# Swaps in an antibody Fv against a lactococcin 972 family bacteriocin

The target was a bacteriocin of the lactococcin 972 family from Cellulomonadaceae, and the sequence used may represent one domain of the protein.

Target sequence: MVWGAAGAANATITSPGGGTWDSGASAKLVWSDYHHPSKTHRSSVVGEIYYTSDWTAPGLWSYAATYAKLSGNKAYWDVK

Starting Fv, heavy and light variable domains: VH: EVKLVESGGGLVKPGGSLKLSCAASGFTLSNYGLSWVRQTADKRLEWVASIFPQNLIDYSGSVKGRFTISRDIARNILYLQMSSLRSEDTAMYYCARSTYHRFELEHWGQGTLVTVSS VL: DVVVTQTPLSLPVSLGDQASISCRSSEVVVSENGNIFLEWYLQKPGQSPKLLIYKASNRAPGVPDRFSGSGSGTDFTLKISRVEAEDLGVYYCFDSLNVEWKFGGGTKLEIK

Modelled complex:
Amino acid sequence: MVWGAAGAANATITSPGGGTWDSGASAKLVWSDYHHPSKTHRSSVVGEIYYTSDWTAPGLWSYAATYAKLSGNKAYWDVK
Amino acid sequence: EVKLVESGGGLVKPGGSLKLSCAASGFTLSNYGLSWVRQTADKRLEWVASIFPQNLIDYSGSVKGRFTISRDIARNILYLQMSSLRSEDTAMYYCARSTYHRFELEHWGQGTLVTVSS
Amino acid sequence: DVVVTQTPLSLPVSLGDQASISCRSSEVVVSENGNIFLEWYLQKPGQSPKLLIYKASNRAPGVPDRFSGSGSGTDFTLKISRVEAEDLGVYYCFDSLNVEWKFGGGTKLEIK
């Protein structure tokens, strides 16, 4: 399992692991949306709860979100 | 093309209830943030409620406990169930869409008018 | 409680003028990492609002480059370099960072 760390909550688009990663947080939500063109992948978040998306086929977006905490929100991506 | 059409507005007495609908086309509701925003006669805009992917929901303090946002994914319809209506709830009600979990309201419907009056 | 204040409330202009609209929030709308959660919307007469600017300074798709947004912290500005007839209407700023999302009170851009 490859585990990418986003740490503090931000609204950010980056390209980790060969994919495209849209992650962030506001006062309402923490989210992790990830797309990979050729590999099976998933997204995870830590906010009020821990939530992990299903493994998602290449070419589709995986989505993960939950209610944000005041601090300690985290977003992750993972590629098989 | 993205399209949002509100319906269900009308005249209602204080304390009454009304259910608004927002029919969406050109996209699948489950992947977007969806919001209700209202505009009063003095042209002020007020955020009312939002629903996001994974059924994450939030309400403005002015409507929390009285209004319920929901959606029917199969029919691609967003709802706002309004209860315990007050005169200050009189407004044009818009539904609006944001991309994914982002909060920018990219697309708006035409609105439906709710009048709360005795 | 967050208060978002726009000035002026009414802005009469001649076509071709430069216009400037201010938005002030009682709470910071910039996250610790510098991300800005402030948008501008335009509502033309008889229409619903339409997104104009997001993250304080980014134009939405199809918005002409005569529109520019700037600001940080609590103070933000929308400028129109040469007003055209299609720009007339009411402009709203919007704070989407804080727990209660708030619109400014609106600025009506109109012909004098």

The site consisted mostly of strands, which presented K28, L29, W31, D33, Y51 and the stretch from Y63 to Y67, with neighboring loops adding N10, S26 and A27. Below, binder residues are marked heavy or light, and unmarked residues belong to the target. Numbering is sequential along each chain and follows no antibody scheme.

All structures and effects described here came from computation, and none was measured by experiment. Each candidate carried one swap and was compared with the reference, meaning the best design up to that point. The starting Fv was the first reference.

## Heavy Q54N

This CDR-H2 swap was predicted to weaken binding and was not kept. Heavy Q54 had rested against Y51 and A65 and hydrogen-bonded to the A65 backbone. With asparagine, the complex could not be modelled with confidence. Asparagine has the same amide on a chain one methylene shorter, so it may have lacked the reach for that backbone bond.

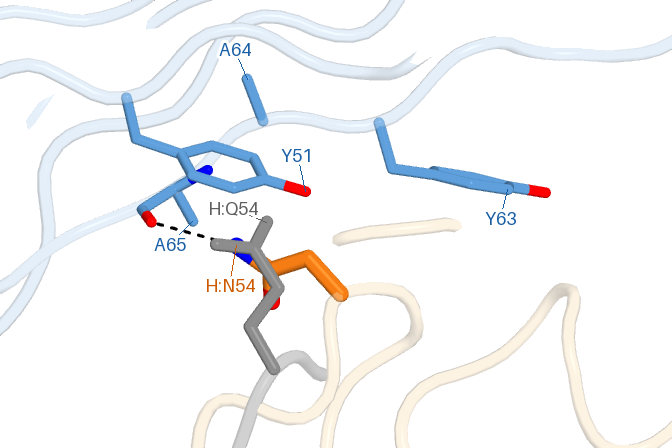
Heavy Q54N near Y51, Y63, A64 and A65, with the old side chain in gray, the new one in orange and target residues in blue. Here and below, any dashes link polar atoms that lie close in one sampled model; the text counts only contacts that most of the models share.

## Heavy Y100R

Predicted affinity increased greatly with arginine at this CDR-H3 position, and the candidate became the reference. The tyrosine had lain against W61 and Y63, whereas the arginine touched only Y63. The binding pose shifted, and heavy F103 came away from L29 and W31.

These losses did not explain the gain. Arginine's flat, cationic end often pairs well with aromatic rings, and the acidic D33 was nearby, so electrostatics may have contributed, although no salt bridge to D33 appeared.

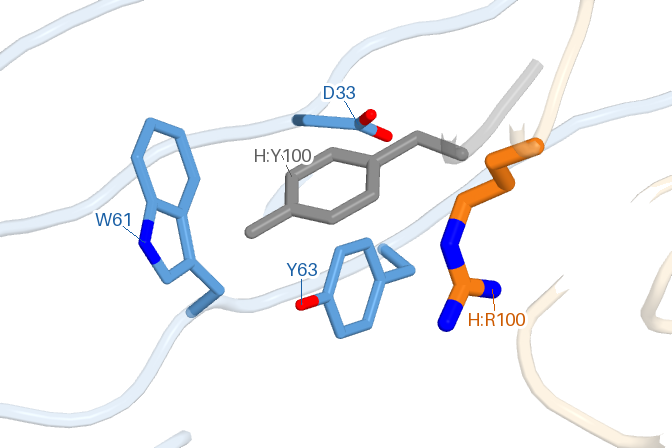
Heavy Y100R shown with D33, W61 and Y63.

## Heavy L56M

The candidate with methionine at this CDR-H2 position was predicted to bind much more weakly. Like the leucine, methionine lay against L29, A65, T66 and Y67. Elsewhere, heavy F103 picked up S26, and light S31 formed a hydrogen bond to the A9 backbone. The contacts alone gave no reason for the drop. Possibly the compact, branched leucine fitted this largely nonpolar patch more snugly than a longer, flexible chain could.

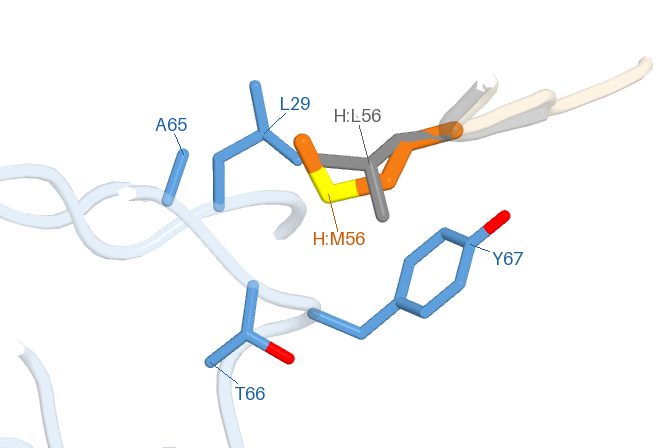
Heavy L56M against L29, A65, T66 and Y67.

## Heavy Q54N, repeated

Made this time in the reference carrying heavy Y100R, the swap was predicted to be very harmful. Glutamine had still been touching Y51 and A65 and bonding to the A65 backbone, and asparagine again left the complex without a reliable arrangement. The agreement between both backgrounds suggested that side-chain length mattered here.

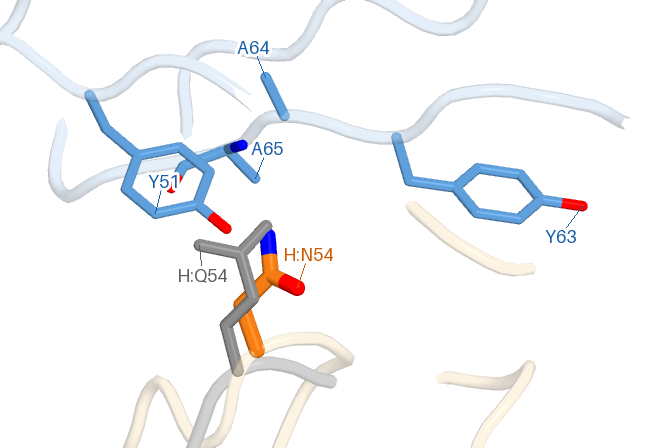
Heavy Q54N beside Y51, Y63, A64 and A65.

## Heavy R100L

Leucine in place of the CDR-H3 arginine decreased predicted affinity, so the arginine stayed. Both side chains leaned on Y63, and contact with that ring was therefore not enough to set them apart. Since arginine had now outperformed both an aromatic and an aliphatic residue, its charge or its long reach was the likely advantage.

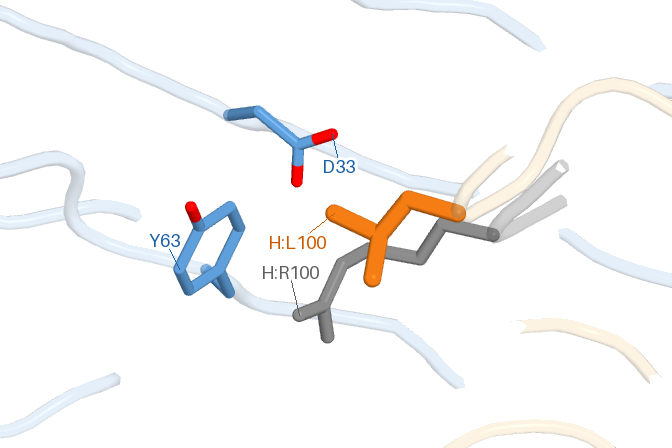
Heavy R100L with D33 and Y63.

## Heavy I57V

This small CDR-H2 swap gave a candidate that was predicted to bind worse. Valine preserved the hydrogen bond from the heavy 57 backbone to Y67, but the pose moved and heavy F103 gained contact with S26. No lost contact accounted for the result. Isoleucine's extra methyl group may have helped to position the loop.

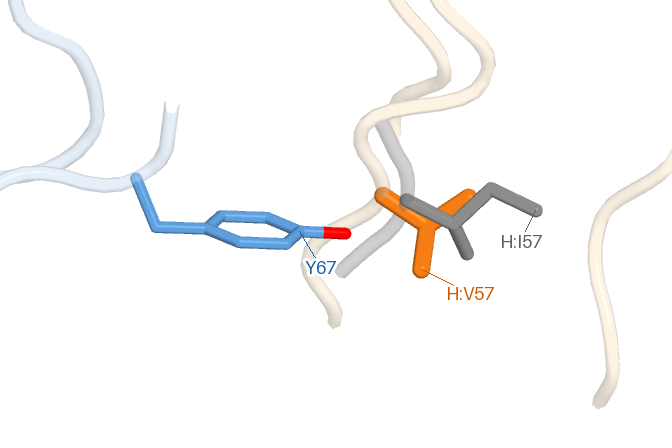
Heavy I57V next to Y67.

## Heavy L56H

Predicted affinity fell steeply with histidine at heavy 56. Where leucine had sat on L29, A65, T66 and Y67, the new candidate yielded no dependable model of the complex. A flat, polar ring was probably a poor match in both shape and chemistry for that patch.

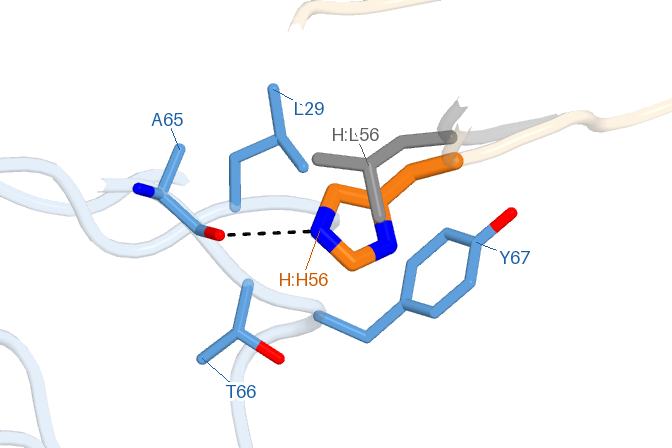
Heavy L56H with L29, A65, T66 and Y67.

## Heavy L56Q

Glutamine at the same position was predicted to make binding far weaker. The bound arrangement was too uncertain to show what replaced leucine's contacts with L29 and A65 through Y67. An amide pressed onto nonpolar surface gives up water without gaining good partners, which may have added to a mismatch in shape.

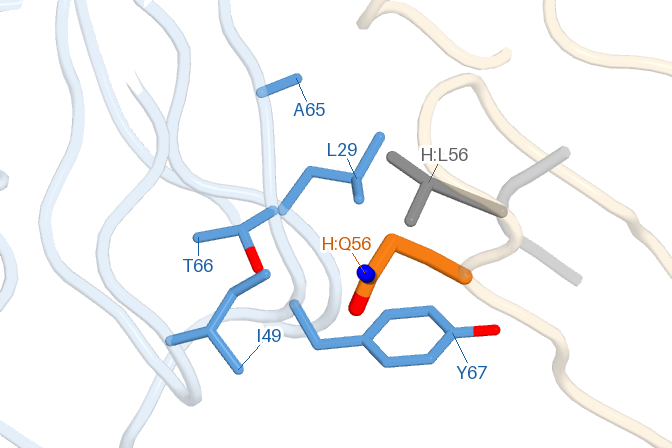
Heavy L56Q among L29, I49, A65, T66 and Y67.

## Heavy L56Y

The tyrosine candidate was predicted to bind much worse. It too could not be placed on the target with any certainty. Tyrosine offers plenty of nonpolar surface, but its large, rigid ring may not have fitted the space that leucine occupied between L29 and Y67.

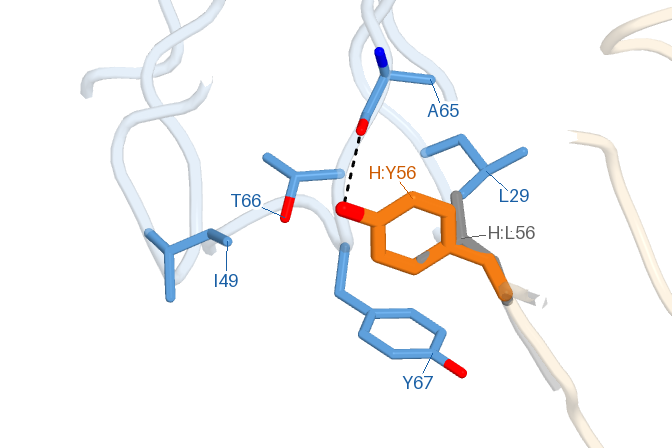
Heavy L56Y alongside L29, I49, A65, T66 and Y67.

## Light N35Q

With this CDR-L1 swap the Fv was predicted to bind more tightly, and the candidate became the reference, now carrying both heavy Y100R and light N35Q. The asparagine had only grazed N10. Glutamine settled against N10 and made a hydrogen bond to the S23 backbone.

The extra methylene apparently brought the amide within reach of the strand. This mirrored heavy 54, where the longer amide had also been the one to bond with target backbone.

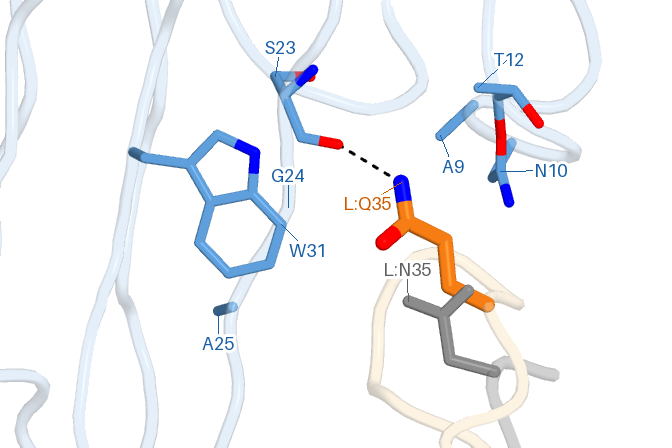
Light N35Q with N10, S23 and surrounding target residues.

## Light L97Q

This CDR-L3 swap was predicted to be harmless but no improvement, and the reference stood. Glutamine kept leucine's contact with S26 and its backbone-to-backbone hydrogen bond with A27. Elsewhere, heavy R102 formed a salt bridge with D22 and light E32 bonded to the backbones of G72 and N73, while light Q35 lost its bond to S23. These changes may have offset each other, and the A27 bond needed no particular side chain.

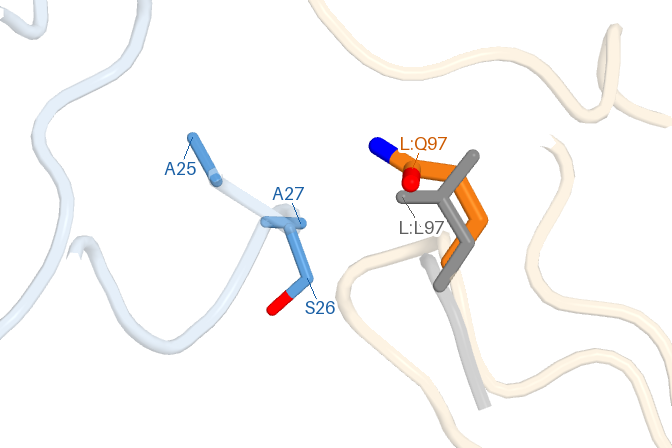
Light L97Q near A25, S26 and A27.

## Heavy H101T

Predicted affinity decreased when threonine replaced this CDR-H3 histidine. The histidine had packed against W31 and hydrogen-bonded to D33, but threonine only brushed D22, W31 and D33. Heavy F103 gained contacts with S26, L29 and W31, and heavy D58 stopped packing against K28. Threonine was probably too short to take over from a ring that served both an aromatic and an acidic neighbor.

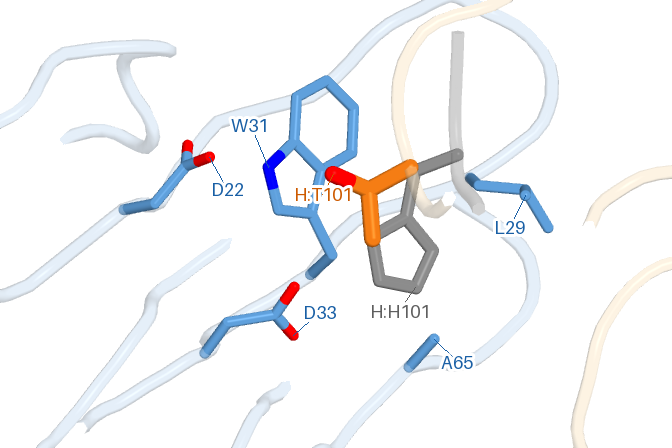
Heavy H101T with D22, L29, W31, D33 and A65.

## Light G34S

Serine at this CDR-L1 position left predicted affinity essentially unchanged and was not carried forward. The glycine had been in marginal contact with N10, and the serine had no consistent partner on the target. The position seemed to lie at the rim of the interface, where a small side chain made little difference.

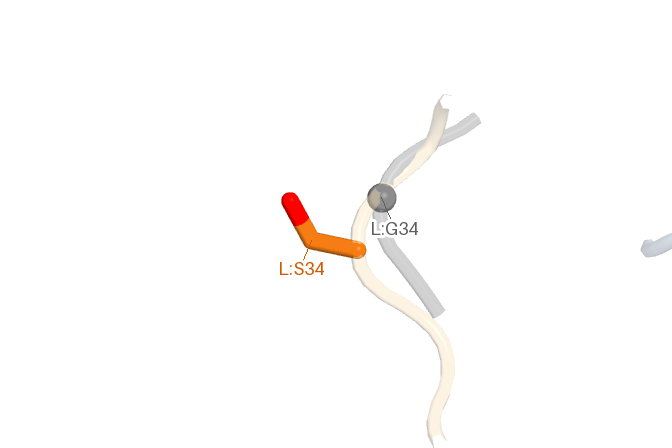
Light G34S, with no target residue close enough to be drawn.

## Heavy L56K

Introducing lysine at heavy 56 was predicted to be severely harmful. It kept leucine's contacts with L29, T66 and Y67 but missed A65, and nearby heavy Q54 lost both its packing and its hydrogen bond at A65. New bonds from light E32 to the G72 backbone and to N73 did not compensate. A long, charged chain seemed to suit the patch poorly. Taken together, the swaps here pointed to a need for leucine's shape as well as its nonpolar character.

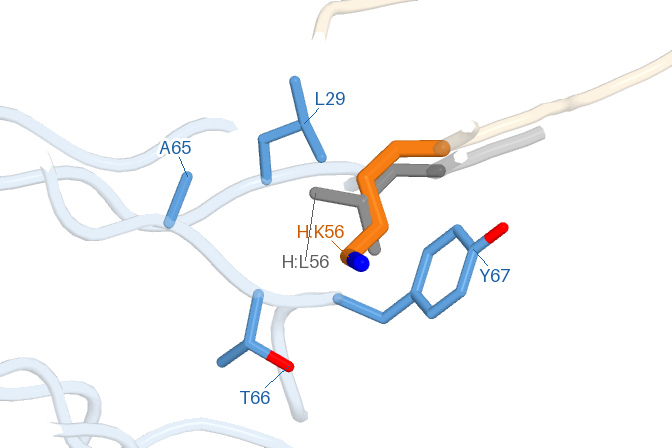
Heavy L56K against L29, A65, T66 and Y67.

## Heavy R102D

After this charge reversal in CDR-H3, the candidate was predicted to bind far more weakly. Arginine had lain against W31, which the short aspartate hardly reached. The light chain also lost the bond from light Q35 to S23, the packing of light F37 on W31 and that of light L97 on S26.

A carboxylate is a poor partner for a tryptophan ring. It may also have been repelled by D22, with which heavy R102 had paired in the starting design, though not in the reference.

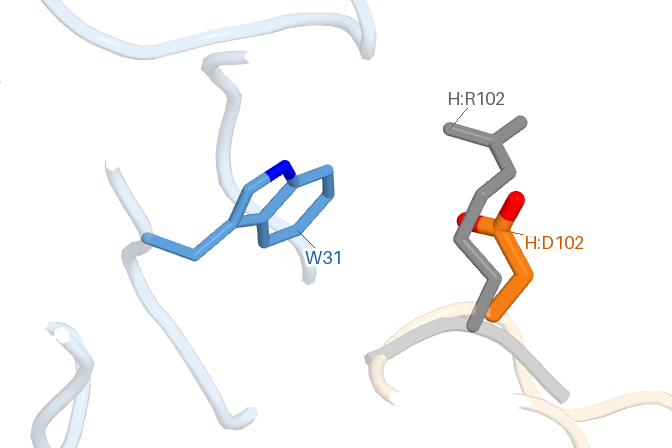
Heavy R102D beside W31.

## Light L97D

Aspartate at this CDR-L3 position was predicted to bind about as well as leucine, leaving the reference in place. The contact with S26 disappeared, but the main-chain bond with A27 survived. Light S31 gained a hydrogen bond to the A25 backbone and light E32 to those of G72 and N73, while light Q35 let go of S23. Tolerance of both glutamine and aspartate suggested that this position worked mainly through its backbone.

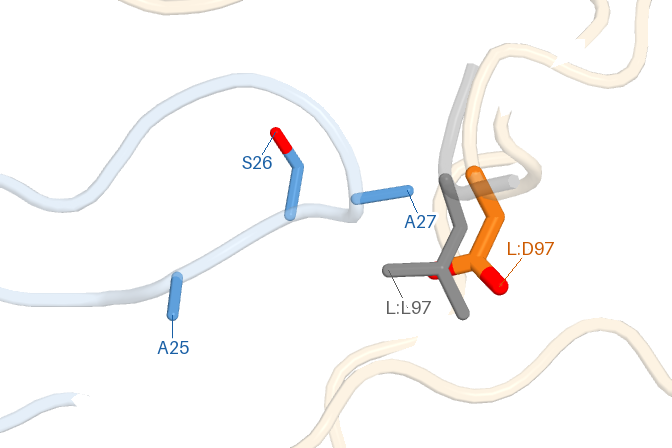
Light L97D near A25, S26 and A27.

## Heavy F52W

The larger aromatic in CDR-H2 lowered predicted affinity and was not kept. Tryptophan rested on L29 as phenylalanine had, but the salt bridge between heavy D58 and K28 was lost. The bulkier ring gained no new partner and may have disturbed that neighboring pair.

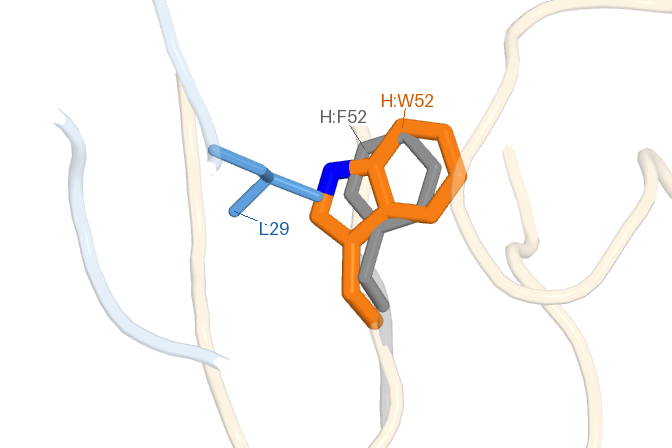
Heavy F52W against L29.

## The final design

The best design carried heavy Y100R and light N35Q. It was predicted to bind much more tightly than the starting Fv, and its interface was modelled with confidence.

Final Fv: VH: EVKLVESGGGLVKPGGSLKLSCAASGFTLSNYGLSWVRQTADKRLEWVASIFPQNLIDYSGSVKGRFTISRDIARNILYLQMSSLRSEDTAMYYCARSTRHRFELEHWGQGTLVTVSS VL: DVVVTQTPLSLPVSLGDQASISCRSSEVVVSENGQIFLEWYLQKPGQSPKLLIYKASNRAPGVPDRFSGSGSGTDFTLKISRVEAEDLGVYYCFDSLNVEWKFGGGTKLEIK

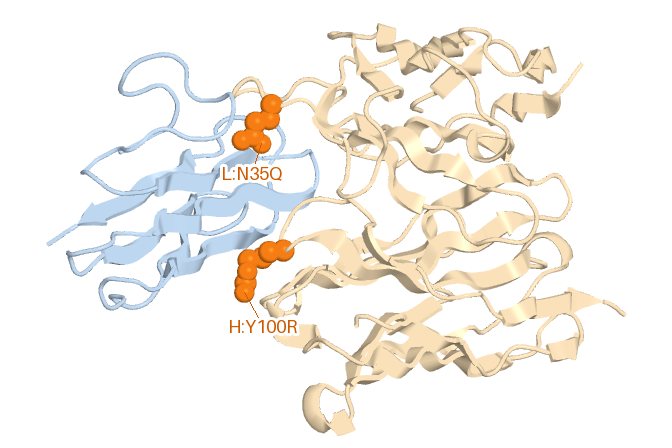
The whole final complex, with the target in pale blue, the binder in pale orange and the side chains that differ from the start as orange spheres.

## What this target wants from a binder

In CDR-H2, the predictions favored a close fit. Heavy 56 needed leucine on the patch formed by L29, A65, T66 and Y67, and every longer, polar or aromatic replacement tried was predicted to bind far worse. Glutamine at heavy 54 reached the A65 backbone, while phenylalanine at heavy 52 and isoleucine at heavy 57 were preferred to a larger and a smaller relative, respectively.

In CDR-H3, they favored long or ring-bearing side chains able to carry positive charge or donate hydrogen bonds: arginine at heavy 100 against Y63, histidine at heavy 101 between W31 and D33, and arginine at heavy 102 on W31.

On the light chain, they favored glutamine at light 35, long enough to reach N10 and the S23 backbone. Light 97 and light 34 tolerated the swaps tried. K28 was held by heavy W47, heavy D58, light V99 and light W101, and light F37 met S26 and W31, but none of these binder positions was varied.

The changes to avoid, by these predictions, were replacing heavy L56, shortening heavy Q54, I57 or H101, enlarging heavy F52, giving up the arginine at heavy 100 and placing an acid at heavy 102.